The surface this antibody Fv covers on its target, a DUF3509 domain-containing protein from Pseudomonadaceae, consists of the end of a helix, the loop that follows it, and a neighboring stretch of loop and strand. All structures here are models, and every statement about binding is a prediction drawn from them, not a measurement.

Target: MAEPLKFTDANTIIKGAFQPMLCAMTAQDQATFNVEVYAPNGTALLQRRIARVDLLDNSLLEAFICDSRARIERATHERLDWQVRYTRAS

Starting Fv: VH: QVELVQSGAEVKKPGESLKISCKGSGYTFTNHFIGWVRQAPGKGLEWMGEIRPESGGAEYSPSFQGQVTISADKSISTAYLQWSSLKASDTAMYYCARIKRGGHYFDYWGQGTLVTVSS VL: DIALTQPASVSGSPGQSITISCTGTSSGDLSEPDVSWYQQHPGKAPKLMIYEDSKRPSGVSNRFSGSKSGNTASLTISGLQAEDEADYYCSSYATVIQLWVFGGGTKLTVL

Predicted structure:
């Protein structure tokens, strides 16, 4: 069983995961965070929620990032060159 | 030179299946998306869904989710719209249209396929 | 449910200018997303006239212009000609919810 991520590590991971797009994460409550991703020009591309327990699980965080990237590519009608590479979560 | 050519008009009875086609030429088919748009007689345009031919991934309008299947065969540059069981209310003109990569507009349209479903 | 509201009909005389409006259902619905405009003659497929609010595809007359201010997009046709008589549709794509929307259409009559 993998150890949970520290919050500061998870926060750094998710905020960097969508570069060159801009990512903001804010607390909804103690158990849930809002994740928003914007194009550099400010256009909103994604608005999702992630449970704290999923954010702190490296495998579930990677799955959330990969799914979110796919949603952004659908919304933009474009295949994007993400600066941080991930493989599909297994 | 970009061209979308659709299959011919169809006359069907309720309950029958149907698959209509849209063949793209004059461009690299997998570089762009294909949307399907319905126009009921005397009515406006309605987006039904779209497909990314490179992956075969399709997205649907909530109004048409579960009502139709959108697919593509990229080896022959062709997209499809398919019903398993037609209804009289499916009588309409059906257009395919290319969605420009990276964009949010339909830049080229097929000529339309008229589907008539009557008892 | 996002909707785009267009007038049902607009008319003008040859040589005049007319404007067709396209308004979102709530404040800000059209302020961010690109708007595109389509012309459809009876029995024919739609044709792209304006994309990205104000850009014209190659082959579209400069008599057609598009603009957007706040939640309202406009298609302006100057120097009206008989062949401009058609139905006109606006469209946009709501990126966060990943849905296309068409306006209800406007019938342009040239008198």
């Amino acid at each position: 069983m993998a150890e949970p991520l520290k919050f500061t590590d998870a926060n750094t991971i998710i905020k960097g995961a969508f570069q060159p797009m801009l990512c903001a994460m804010t607390a909804q409550d103690q158990a849930t965070f809002n994740v928003e991703v914007y194009a550099p020009n400010g256009t909103a591309l994604l608005q999702r929620r992630i449970a704290r327990v999923d954010l702190l699980d490296n495998s579930l965080l990677e799955a959330f990032i990969c799914d979110s990237r796919a949603r952004i590519e659908r919304a933009t009608h474009e295949r994007l060159d993400w600066q941080v590479r991930y493989t599909r979560a297994s | 030179q970009v061209e979308l050519v659709q299959s011919g008009a169809e006359v069907k009875k309720p309950g029958e299946s149907l698959k209509i086609s849209c063949k793209g030429s004059g461009y690299t088919f997998t570089n762009h998306f294909i949307g399907w748009v319905r126009q009921a007689p005397g009515k406006g345009l309605e987006w039904m869904g779209e497909i990314r031919p490179e992956s075969g991934g399709a997205e649907y309008s909530p109004s048409f989710q579960g009502q139709v299947t959108i697919s593509a065969d990229k080896s022959i540059s062709t997209a499809y719209l398919q019903w398993s069981s037609l209804k009289a209310s499916d009588t309409a003109m059906y257009y395919c249209a290319r969605i420009k990569r990276g964009g949010h507009y339909f830049d080229y349209w097929g000529q339309g396929t008229l589907v008539t479903v009557s008892s | 449910d996002i909707a785009l509201t267009q007038p049902a009909s607009v008319s003008g005389s040859p040589g005049q200018s007319i404007t067709i409006s396209c308004t979102g259902t709530s404040s800000g619905d059209l302020s961010e997303p690109d708007v595109s405009w389509y012309q459809q003659h009876p029995g024919k497929a739609p044709k792209l006239m304006i994309y990205e609010d104000s850009k014209r595809p190659s082959g579209v007359s400069n008599r057609f212009s598009g603009s957007k201010s706040g939640n309202t997009a406009s298609l302006t046709i100057s120097g009206l000609q008989a062949e401009d008589e058609a139905d006109y549709y606006c469209s946009s794509y709501a990126t966060v919810i990943q849905l296309w929307v068409f306006g209800g259409g406007t019938k342009l009559t040239v008198l």

Numbering is sequential along each chain, and antibody residues are marked heavy or light. Initially, target H77 lies among heavy F33, E50 and I99 and light Y93 and W100, with salt bridges to target R74, E78 and R79 nearby. Each design mutates the template, the best sequence so far.

Relative to the starting template, light Q98L in CDR-L3 seems to favor complex formation in the model. Glutamine touches target A75 and hydrogen-bonds to the backbone of target R71. Leucine gives up that bond but lies against both target R74 and A75, suggesting that nonpolar contact is worth more here. This design becomes the template.

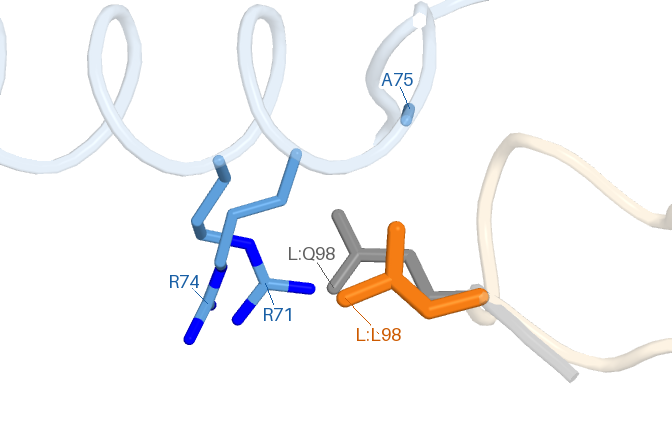
Light Q98L is shown with the old side chain gray, the new one orange, and target R71, R74 and A75 blue. Here and below, any dashes link polar atoms that lie close in one sampled model; the description keeps to bonds found in a majority of the models.

The predicted affinity of heavy F33Y/light V96Y comes out behind the template's. Heavy F33 in CDR-H1 meets target H77, and light V96 in CDR-L3 meets target A44 and Q47. Either larger side chain might crowd its site, but the variant cannot be placed reliably. The template stays.

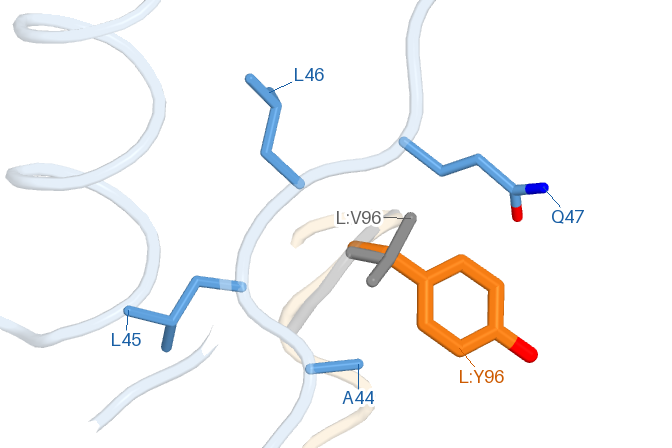
Light V96Y appears with target A44, L45, L46 and Q47.

Here heavy H104F in CDR-H3 sharply lowers predicted binding. Histidine hydrogen-bonds to the backbone of target A75, which a phenyl ring cannot do. That loss is a plausible cause, although the variant's geometry is uncertain. Histidine is retained.

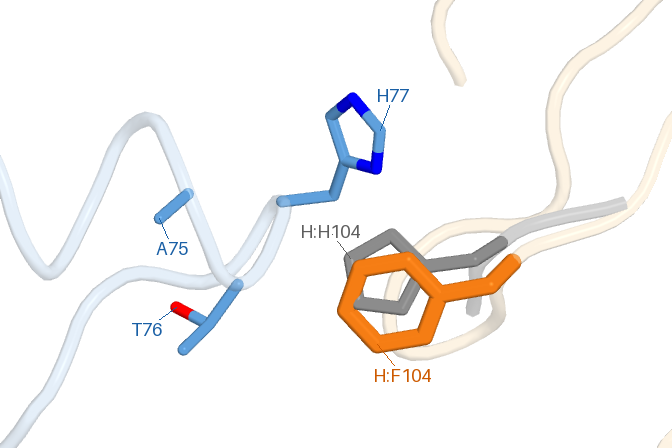
Heavy H104F is overlaid on the template's pose beside target A75, T76 and H77.

Modeling heavy S55D/light Y93F suggests better binding. In CDR-H2, where serine had no stable contact, heavy D55 takes over the salt bridge to target R74 from heavy E59, and heavy R52 gains one to target E73. In CDR-L3, light F93 keeps the contacts with target A75 and H77 without a hydroxyl. The rearranged charge pairs may explain the gain, but neither mutation is tested alone. Both enter the template.

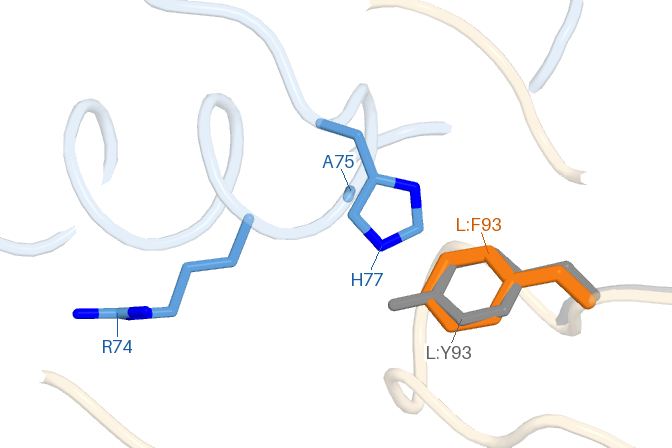
Light Y93F appears with target R74, A75 and H77.

Light L99I, placed in the template's CDR-L3, leaves predicted binding about where it was. Neither isomer touches the target consistently, so moving the side chain's branch probably matters little. It is not adopted.

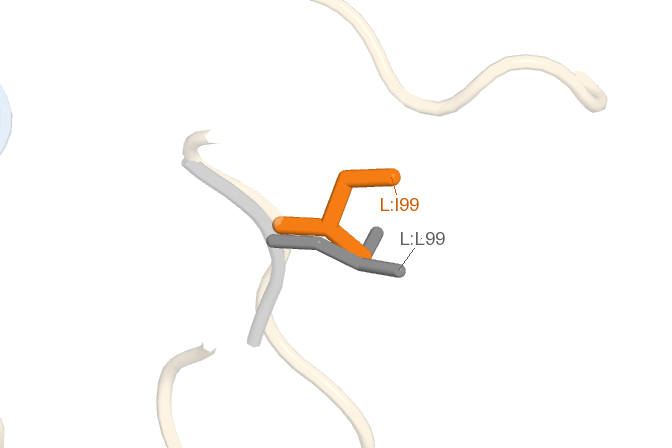
Light L99I is shown with no target residue near enough to draw.

Heavy G57D/light D34Y seems to leave modeled complex formation essentially unaffected. In CDR-H2, a salt bridge to target R74 replaces glycine's backbone hydrogen bond to the same residue. In CDR-L1, tyrosine grazes target N41, where aspartate had no lasting contact. These changes apparently add little, and the template stands.

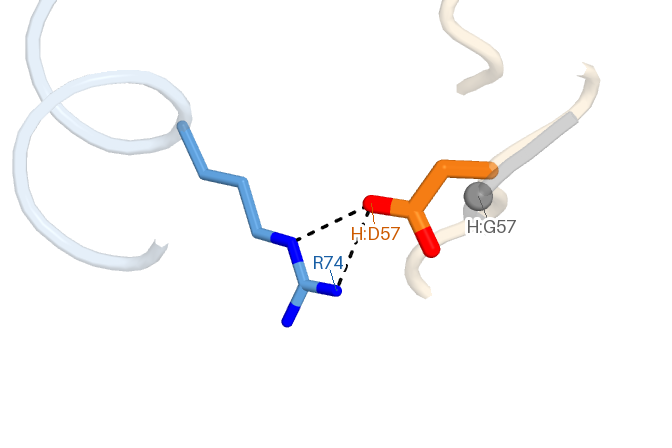
Heavy G57D appears with target R74.

The computed affinity of heavy I99Y in CDR-H3 comes out far behind. Isoleucine lines the pocket around target H77, which may lack room for a tyrosine ring. No dependable structure emerges to confirm this, and the mutation is dropped.

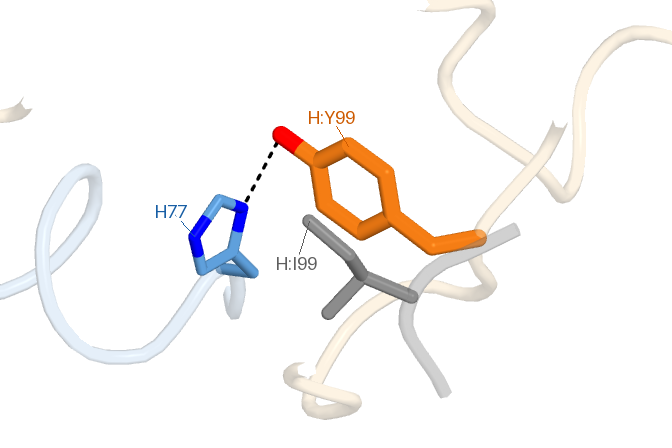
Heavy I99Y is drawn beside target H77.

Heavy A58G/G102Y greatly lowers predicted binding. Heavy A58 in CDR-H2 only brushes target R74, whereas heavy G102 in CDR-H3 makes a backbone-to-backbone hydrogen bond with target H77. Tyrosine could obstruct so close an approach, and the new glycine could loosen its loop. The model leaves the variant's position unresolved, and neither is kept.

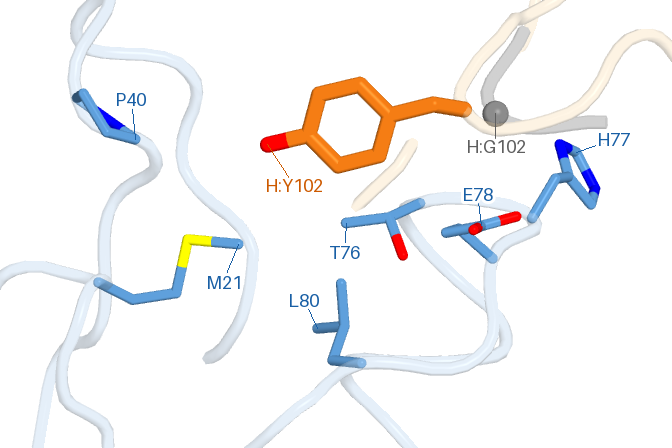
Heavy G102Y appears among target M21, P40, T76, H77, E78 and L80.

Modeling heavy F33K/G57Q suggests much poorer binding. In the template, heavy F33 rests against target R74 and H77, and the heavy G57 backbone bonds to target R74. Lysine removes an aromatic surface and may bring positive charge near that arginine. With no trustworthy structure and two changes at once, this remains an inference. Both are discarded.

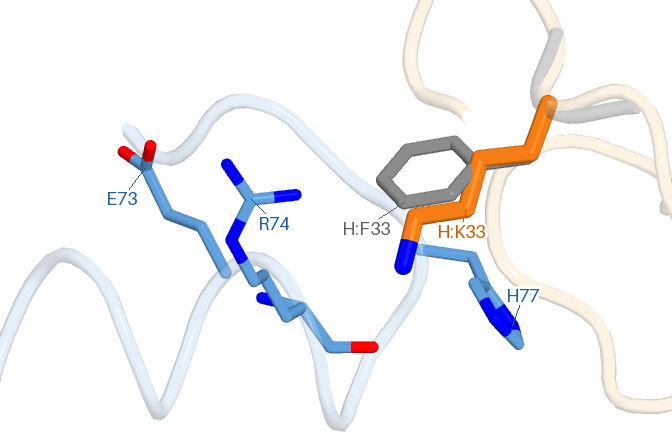
Heavy F33K is overlaid on the template's pose near target E73, R74 and H77.

Light F93E, placed in the template, shifts predicted binding very unfavorably. The ring covers target A75 and H77, as tyrosine did before it. Glutamate would probably lose that packing and bury a charge, though its placement is uncertain. Phenylalanine stays.

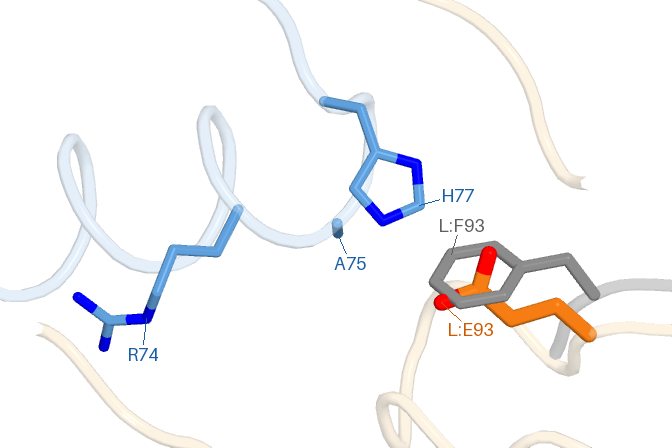
Light F93E appears with target R74, A75 and H77.

Relative to the template, heavy F33Q/light V96N seems to strongly disfavor modeled complex formation. Polar amides replace both the ring against target R74 and H77 and the valine against target A44 and Q47, whose backbone also bonds to target R71. Lost hydrophobic contact is a likely cause, but no reliable complex shows which site suffers. The template is unchanged.

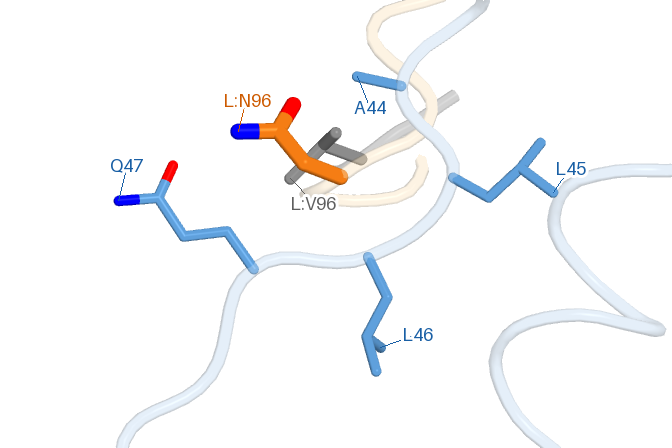
Light V96N is drawn beside target A44, L45, L46 and Q47.

The predicted affinity of heavy G57D alone comes out about even with the template's. Again a salt bridge to target R74 replaces the backbone hydrogen bond. Because heavy D55 already pairs with that arginine, a second carboxylate may be redundant. Glycine remains.

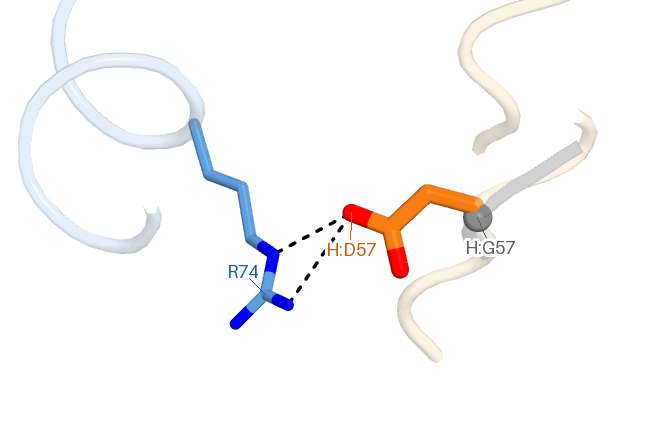
The single mutation heavy G57D is shown with target R74.

Here heavy R52Y in CDR-H2 keeps predicted binding roughly steady. Arginine pairs with target E73 but sits near the like charge of target R79. Tyrosine instead leans on target R79, which gains a salt bridge to heavy D55, while heavy R101 loses its packing and salt bridge with target E78. Gains and losses appear to cancel, so the template stays.

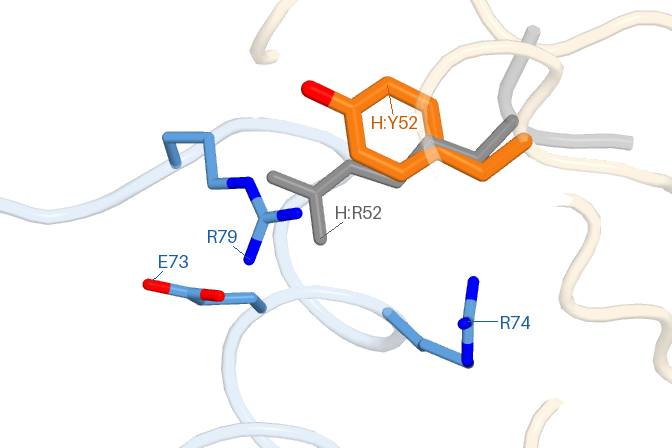
Heavy R52Y appears with target E73, R74 and R79.

Modeling heavy G102E/light W100S suggests far poorer binding. Both original residues hold target H77, the glycine through its backbone and the CDR-L3 tryptophan through packing. Glutamate may crowd one side of the pocket while serine opens another, although the variant finds no convincing orientation. Neither is carried forward.

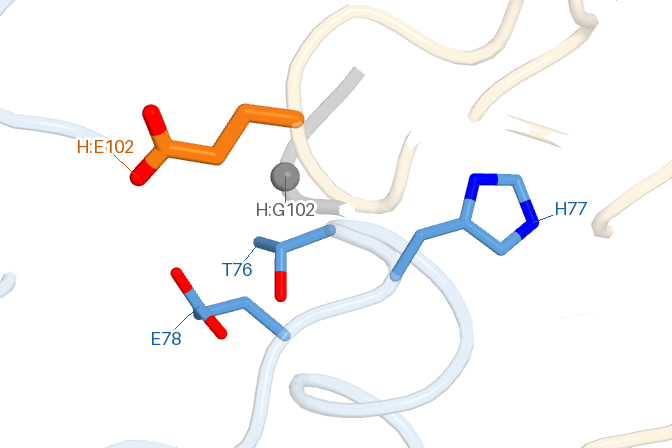
Heavy G102E is overlaid on the template's pose beside target T76, H77 and E78.

Heavy F33H/A58D, placed in the template, shifts predicted binding steeply downward. Histidine keeps phenylalanine's contact with target H77 but not with target R74, and heavy E50 no longer rests against target H77. Aspartate, like alanine, only skims target R74. A looser pocket may be responsible, but the two mutations are not separated. Both are set aside.

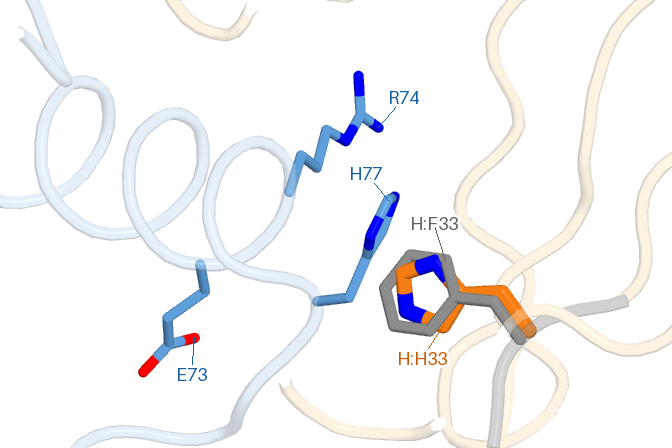
Heavy F33H appears with target E73, R74 and H77.

Relative to the template, heavy I34L/light E32N seems to favor modeled complex formation. These positions, in CDR-H1 and CDR-L1, have no persistent target contact before or after mutation, so the contacts do not explain the gain. Both mutations are kept.

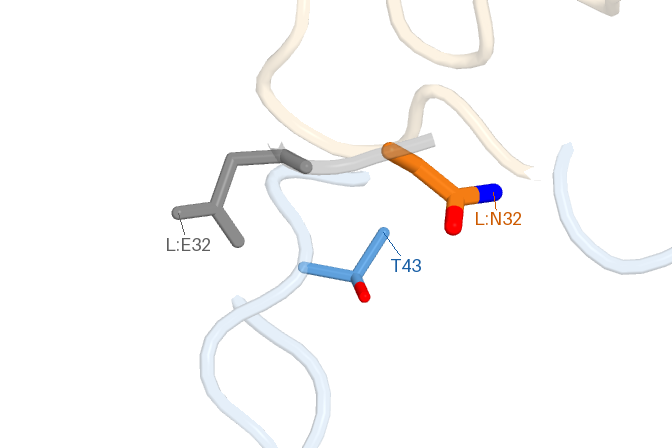
Light E32N is drawn with target T43.

This last design is the best overall, carrying heavy I34L/S55D and light E32N/Y93F/Q98L. Its predicted binding is far better than that of the starting Fv, and its interface is modeled with moderate confidence.

Final Fv: VH: QVELVQSGAEVKKPGESLKISCKGSGYTFTNHFLGWVRQAPGKGLEWMGEIRPEDGGAEYSPSFQGQVTISADKSISTAYLQWSSLKASDTAMYYCARIKRGGHYFDYWGQGTLVTVSS VL: DIALTQPASVSGSPGQSITISCTGTSSGDLSNPDVSWYQQHPGKAPKLMIYEDSKRPSGVSNRFSGSKSGNTASLTISGLQAEDEADYYCSSFATVILLWVFGGGTKLTVL

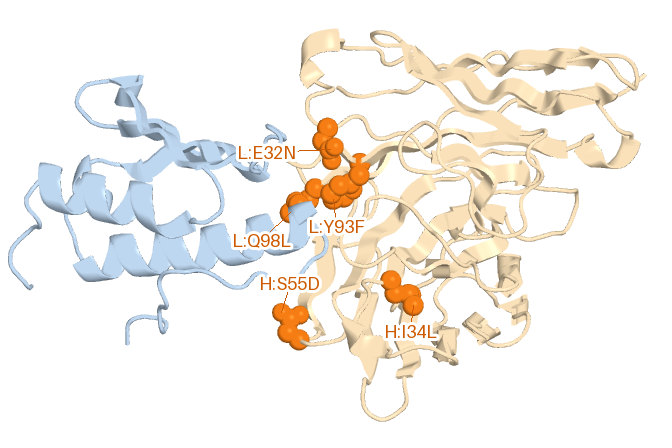
The final complex shows the target in pale blue, the Fv in pale orange, and the side chains changed from the start as orange spheres.

Against this target, the predictions favor a close-fitting pocket for target H77: aromatic rings at heavy 33, light 93 and light 100, isoleucine at heavy 99, and hydrogen bonds from heavy E50 and the backbones of heavy G102 and G103. Along the helix, they favor histidine at heavy 104 to bond with the backbone of target A75, and nonpolar leucine at light 98. Light T95 and V96 cover the neighboring loop and strand with small side chains.

Around this core, the preferred design has complementary charges: heavy D55 with target R74, heavy E54 with target R79, heavy R52 with target E73, and heavy R101 with target E78. This rim tolerates tyrosine at heavy 52 or aspartate at heavy 57, with no predicted gain. The changes to avoid, according to the predictions, are added bulk or charge in the pocket, loss of its hydrophobic rings, and loss of the hydrogen-bonding side chain at heavy 104, though the evidence at heavy 33 and 102 and light 96 and 100 comes only from paired mutations.